The target is the flagellar protein FliL from a Gemmatimonadales bacterium.

Target sequence: MLLLALLAGGSAGGGAGWFAADLRGAAPGQTAGDRGPTGDHESAVEPAWELFSLDNLVVNPAGTQGRRFLVVSLAVEVEPDSALPRVAAAEARIRDGILRALGARTVEELADPDRRSELEALVRAAVVSVADDRSVGRVYFSQFVLQ

Starting minibinder: SELARLEREFARKFPDRARRQIEELIRMGLITPESVDDLIFYYTVEKDGKLYQFNPLTHRARELGPAQ

Structure prediction before any mutation:
Amino acid sequence: MLLLALLAGGSAGGGAGWFAADLRGAAPGQTAGDRGPTGDHESAVEPAWELFSLDNLVVNPAGTQGRRFLVVSLAVEVEPDSALPRVAAAEARIRDGILRALGARTVEELADPDRRSELEALVRAAVVSVADDRSVGRVYFSQFVLQ
Amino acid sequence: SELARLEREFARKFPDRARRQIEELIRMGLITPESVDDLIFYYTVEKDGKLYQFNPLTHRARELGPAQ
Repeated sequence: MLLLALLAGGSAGGGAGWFAADLRGAAPGQTAGDRGPTGDHESAVEPAWELFSLDNLVVNPAGTQGRRFLVVSLAVEVEPDSALPRVAAAEARIRDGILRALGARTVEELADPDRRSELEALVRAAVVSVADDRSVGRVYFSQFVLQ
Repeated sequence: SELARLEREFARKFPDRARRQIEELIRMGLITPESVDDLIFYYTVEKDGKLYQFNPLTHRARELGPAQ
């Protein structure tokens, strides 16, 4: 699979834009037009992804009585034509859903690296609530800070 | 090792961003300077088709698997 700009990290290297490029490399996209006239064949062509970002979400983990917090930034792959406008228009609802889903977790659950994909799935589900599942790609915690 | 080389590469690329983020979190009152060493803090970084968690405070990285 092709990564967005994320998988193309070898081409441009990182730099001031490293984080966004790395996140988008998950679909360096197979562009069907690049194949010339034989066309054919490509079974599944991955959509062109763009990133929907939410920065500096502050969550108080369950059972901490507000004394501990998680600060996350995240990026979600969305189709630019079919999903991005809906997701952008619903940003406040998506943010609220993410805050509630993550806030239901304890510090132990949030700190467990083996459960990171579970947390990503919770975020993805909040985005899919306003967009078609096939128009929402991967979720990345571009930044994760837990006290 | 290859991971150690990547750790050095990542450490060269991100130092100023991480410092500014910590300063902002302190300014917002979310952490204190004394608590910085106790943070779980990482970026997710893709390199050569793989994802890594990179801790910009310790400069250590952990491979997560294919970026796909």

All structures and outcomes here are computed predictions, and none has been measured.

## Step 1: I40F

Ile40, in the binder's first strand, lies against the target's Ala111, Phe144 and Leu146 and shares a backbone hydrogen bond with Leu146. For binding to the target, I40F is predicted to be inconsequential. The binder shifts, but phenylalanine keeps the same partners, suggesting that this patch accepts either hydrophobic shape. The starting design remains the template.

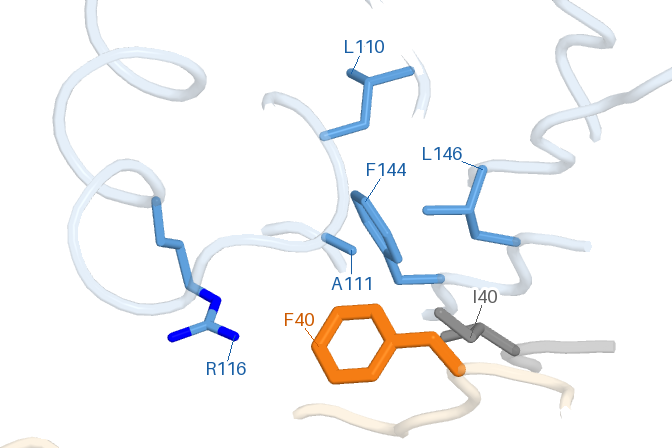
I40F beside the target's Ala111, Phe144 and Leu146, with the old side chain gray, the new one orange and target residues blue. Only one of the repeated predictions is pictured each time, with dashes for its possible hydrogen bonds; the text counts only contacts that most of the models share.

## Step 2: R17I

Arg17, in the binder's first helix, only grazes the target's Ala16 and Phe19. Modelled engagement of the target by the R17I variant is essentially unchanged. The binder settles differently and isoleucine brushes the target's Leu7, so one marginal contact seems to replace another. The mutation is not kept.

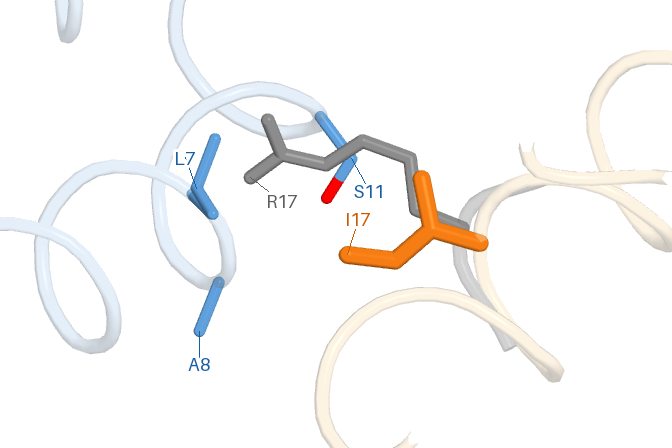
R17I near the target's Leu7, Ala8 and Ser11, with the old binder superposed on the new arrangement.

## Step 3: I31E

Ile31 sits in a binder loop and has no consistent contact with the target. In silico, I31E should lower affinity sharply. No reliable complex emerges, and lost contacts cannot explain why. A charge may be unwelcome near the target's Phe69, or the loop may need isoleucine to hold its shape. The template keeps Ile31.

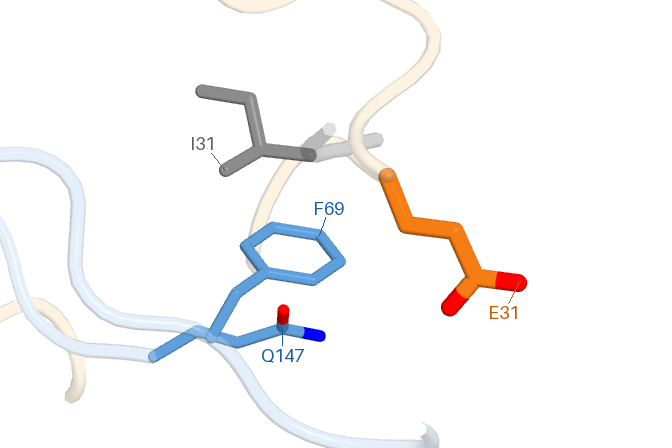
I31E near the target's Phe69 and Gln147, with the variant superposed on the earlier complex.

## Step 4: Y42I

Tyr42, in the binder's first strand, rests on the target's Arg116 and Phe144. It also hydrogen-bonds to Arg116 and pairs backbones with Phe144. Predicted affinity for the Y42I variant goes down steeply, and the binder cannot be placed with certainty. Isoleucine probably cannot replace the broad ring, which suits both an aromatic neighbor and the flat, charged end of an arginine. Tyr42 stays.

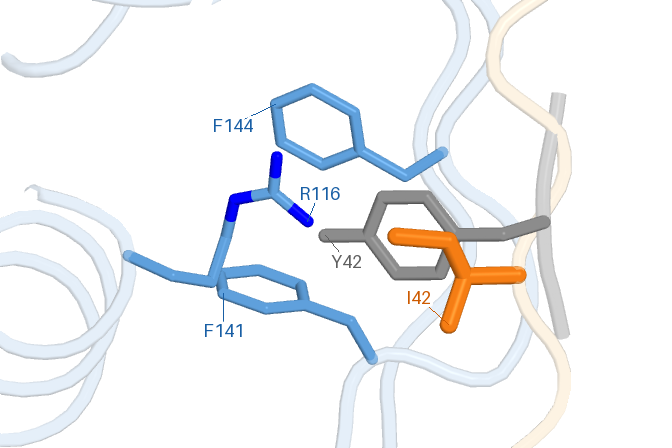
Y42I beside the target's Arg116, Phe141 and Phe144.

## Step 5: L25V

The binder is altered by L25V, in its first helix, where leucine meets the target's Val71 and Val145. Its predicted grip is thereby greatly loosened, leaving no convincing binding mode. Valine is shorter and less favorable in helices, so it may fall short of these hydrophobic partners or unsettle the helix. The template retains leucine.

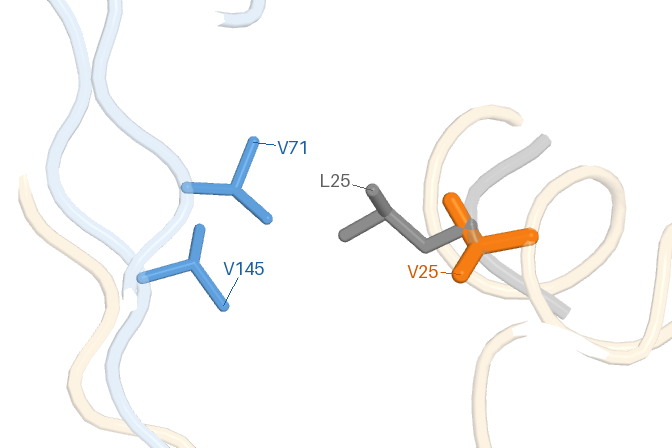
L25V beside the target's Val71 and Val145, with the variant overlaid on the earlier complex.

## Step 6: I40D/T44I

Both mutations fall in the binder's first strand. Ile40 covers the target's Ala111, Phe144 and Leu146, while Thr44 hydrogen-bonds to the backbone of the target's Phe141. The predicted affinity conferred by I40D/T44I trails that of the template by a wide margin, and no dependable complex forms. Burying aspartate in a hydrophobic patch is a plausible cause, but neither mutation is tested alone. Both are dropped.

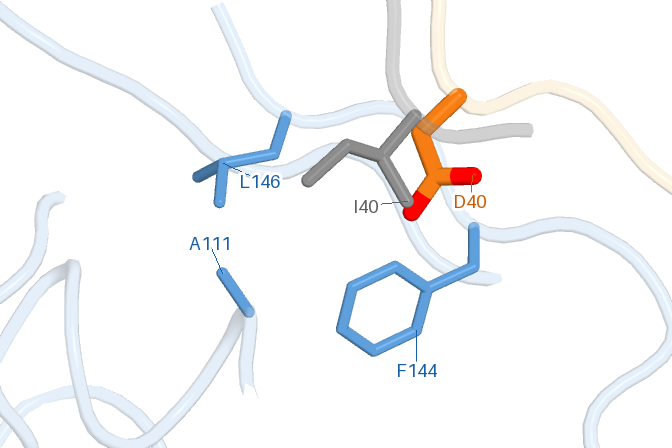
I40D beside the target's Ala111, Phe144 and Leu146.

## Step 7: L25P/L39I

The binder's Leu25 contacts the target's Val71 and Val145, and its Leu39, in the loop before the first strand, contacts Val145 and Gln147. For binding to the target, L25P/L39I is predicted to be very harmful. The binder's placement becomes uncertain. Proline disrupts helices and position 25 has already proved sensitive, though the effect of L39I cannot be separated out. Neither is kept.

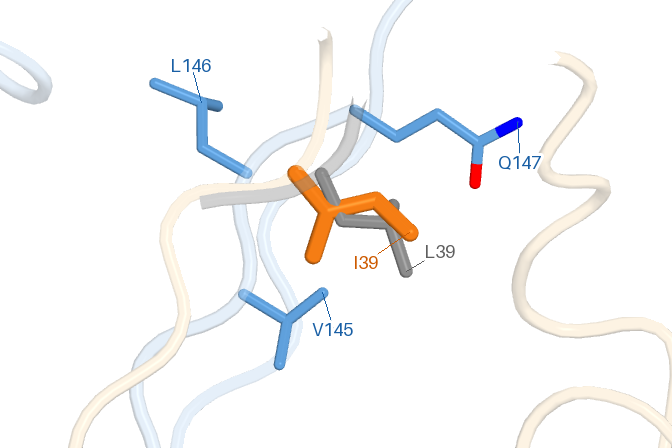
L39I beside the target's Val145, Leu146 and Gln147.

## Step 8: Y42F

Y42F removes the hydroxyl from the binder's Tyr42, which hydrogen-bonds to the target's Arg116 and lies against Arg116 and Phe144. Predicted engagement of the target by this variant intensifies. Phenylalanine keeps the packing and the backbone bond to Phe144 but loses the bond to Arg116. The binder also shifts, parting its Phe14 from the target's Trp18.

Together with Y42I, this suggests that the ring matters and the hydroxyl is dispensable. The contacts do not explain the gain itself, although a partly buried hydroxyl can cost more in lost hydration than its bond repays. Y42F becomes the template.

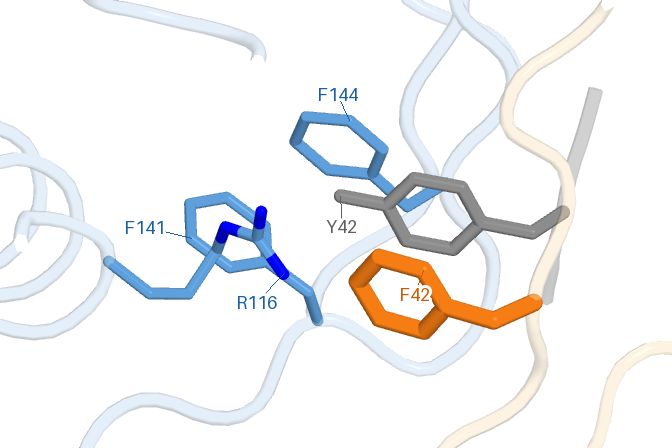
Y42F beside the target's Arg116, Phe141 and Phe144.

## Step 9: L39M

The binder's Leu39 leans on the target's Val145 and Gln147. In silico, L39M should not appreciably alter affinity. Methionine keeps both partners, as suits a flexible hydrophobic residue of similar size. The binder moves and its Ser35 gains a hydrogen bond to the target's Gln147, without evident benefit. Leu39 stays.

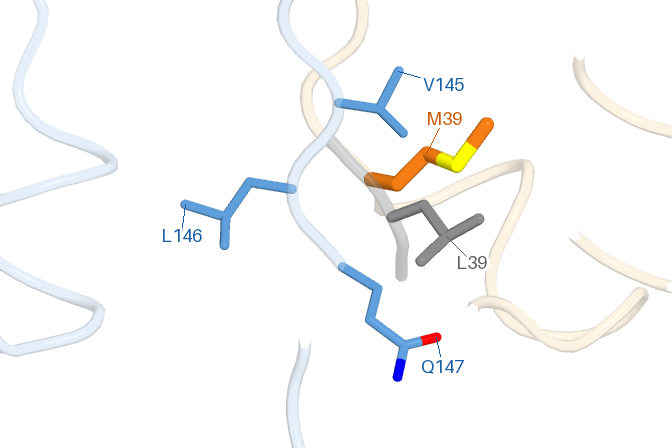
L39M beside the target's Val145, Leu146 and Gln147.

## Step 10: M28I

Met28, in the binder's first helix, has no lasting contact with the target. Predicted affinity for the M28I variant stays about the same. Isoleucine reaches the target's Leu4 and Leu7, while the binder's Gln21 loses the target's Gln143 and its Gln68 loses Arg138. Gains and losses may cancel, and the template is unchanged.

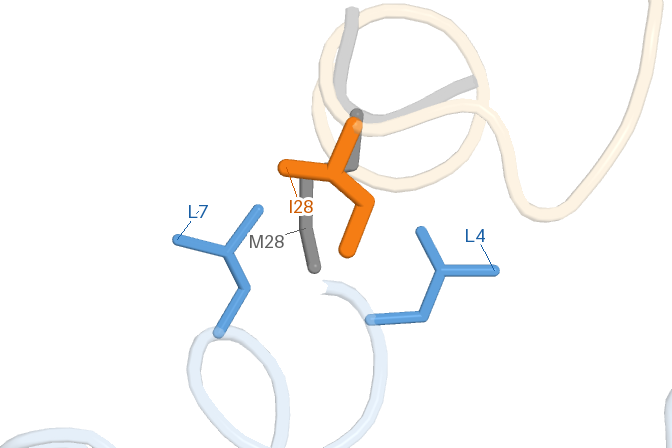
M28I near the target's Leu4 and Leu7, with the old binder superposed on the new arrangement.

## Step 11: T44L

The binder is altered by T44L, replacing the threonine that hydrogen-bonds to the backbone of the target's Phe141. Its modelled grip is thereby kept much as it was. In a shifted complex, leucine gives up that bond, nestles among the target's Phe19, Leu23, Tyr140 and Ser142, and pairs backbones with Ser142. Hydrophobic packing apparently makes up for the polar bond without surpassing it. Thr44 is retained.

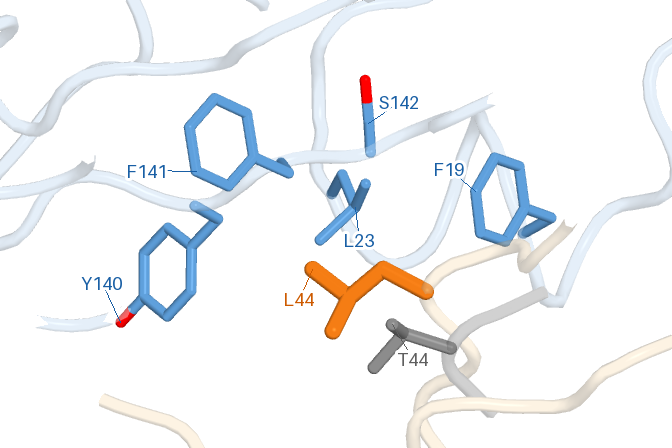
T44L among the target's Phe19, Leu23, Tyr140, Phe141 and Ser142.

## Step 12: D38G

Asp38, in the binder's second helix, makes only glancing contact with the target's Leu146. The expected affinity conferred by D38G roughly equals that of the template. The binder shifts and glycine has no regular partner, suggesting that the aspartate contributes little. The mutation is not carried forward.

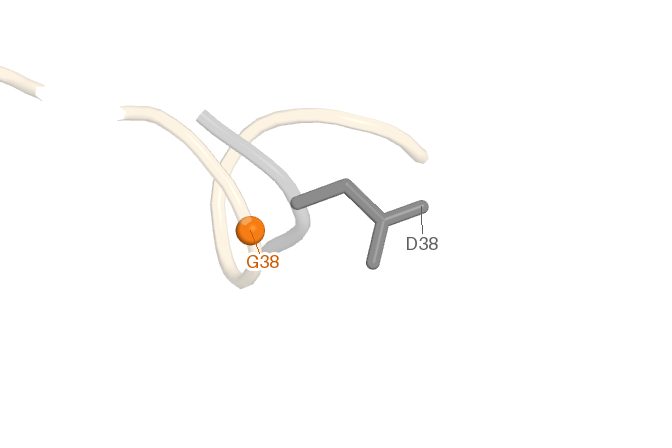
D38G, with no target residue close enough to be drawn.

## Step 13: P66H

Pro66, in the binder's third strand, has no persistent target contact. For binding to the target, P66H is predicted to make little difference. Histidine finds no stable partner either, which probably explains the tolerance, although the binder moves and its Gln68 leaves the target's Arg138. Pro66 stays.

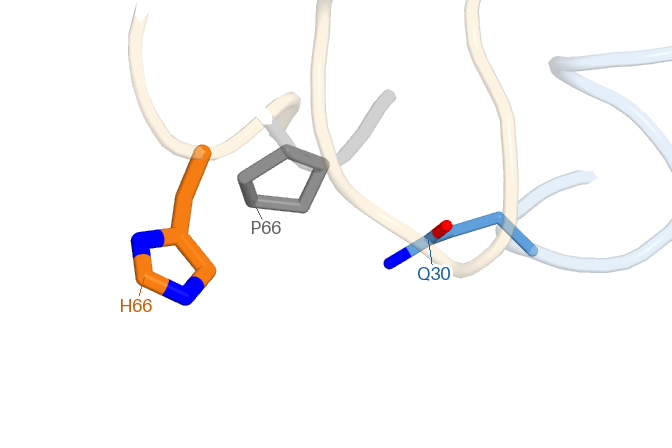
P66H near the target's Gln30.

## Step 14: Y43F/E46A

In the binder's first strand, Tyr43 lies against the target's Phe19 and Gln143, and Glu46 against the target's Ala26. Computed engagement of the target by the Y43F/E46A variant intensifies greatly. Both new residues keep those partners. Elsewhere, the binder's Phe14, Leu25 and Met28 gain contacts with the target's Asp22, Val145 and Leu6, respectively.

Removing a hydroxyl and a carboxylate may make this surface easier to bury, and alanine could relieve repulsion from the target's nearby Asp22. Neither mutation is isolated, so the credit belongs to the pair. Both join the template.

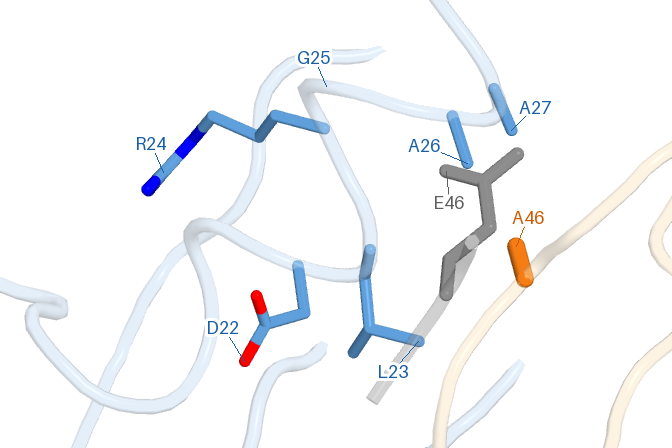
E46A beside the target's Asp22, Leu23 and Ala26.

## Step 15: F42V

The binder's Phe42 now touches the target's Arg116, Phe141 and Phe144 and pairs backbones with Phe144. In silico, F42V should lower affinity drastically, with no trustworthy complex remaining. Valine, like isoleucine, favors strands, so the loss of both variants points to a need for the ring's size and flat face. Phe42 stays.

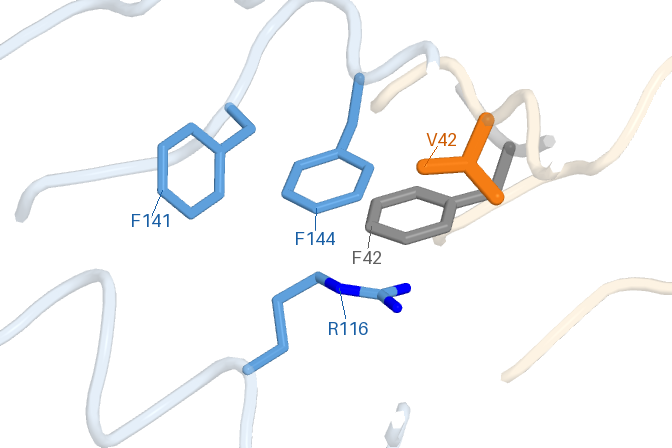
F42V beside the target's Arg116, Phe141 and Phe144.

## Step 16: Q53E

Gln53, in the binder's second strand, just skims the target's Arg116. Predicted affinity for the Q53E variant goes up. Glutamate forms a salt bridge with Arg116, the likely source of the gain, since it adds a complementary charge with almost no change in size. Contacts also rearrange elsewhere: the binder's Phe14 and Phe43 meet the target's Trp18, while its Arg17 loses a salt bridge to Asp22. Q53E is kept.

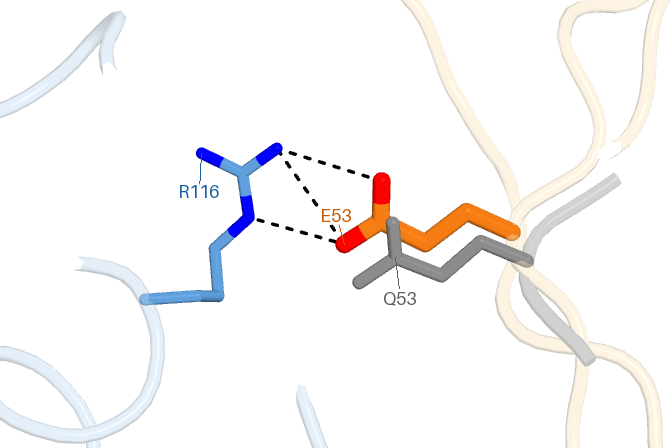
Q53E beside the target's Arg116.

## What the predictions favor

The best design carries Y42F/Y43F/E46A/Q53E and is predicted to bind far better than the starting one, with a confidently modelled interface.

Final sequence: SELARLEREFARKFPDRARRQIEELIRMGLITPESVDDLIFFFTVAKDGKLYEFNPLTHRARELGPAQ

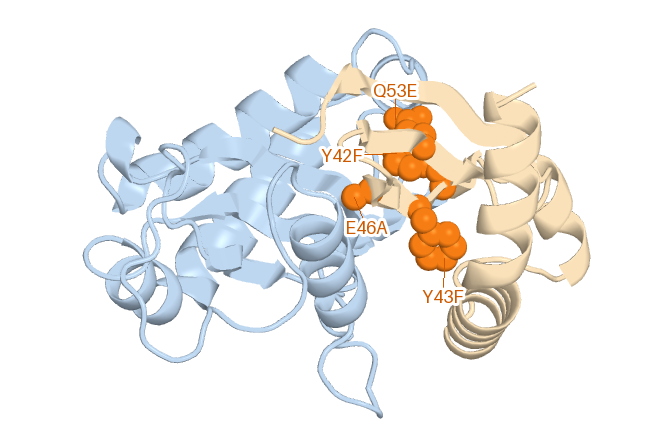
The final complex, with the target pale blue, the binder pale orange and side chains that differ from the start as orange spheres.

The predictions favor a binder strand that pairs with the target's Ser142, Phe144 and Leu146 through binder positions 44, 42 and 40. Position 42 needs an aromatic ring against the target's Arg116 and Phe144, preferably phenylalanine, and glutamate at 53 supplies that arginine's countercharge. Position 40 accepts isoleucine or phenylalanine, and 44 accepts threonine or leucine. Phenylalanine at 43 and alanine at 46 are favored as a pair.

Beside the strand, the binder's Leu25 covers the target's Val71 and Val145, its Leu30 meets Val58 and Phe69, and leucine or methionine at 39 meets Val145 and Gln147. The changes tried at binder positions 17, 28, 38 and 66 make little predicted difference.

The predictions argue against isoleucine or valine at 42, valine at 25 and glutamate at 31. Proline at 25 and aspartate at 40 also look risky, although each is tested only alongside another mutation.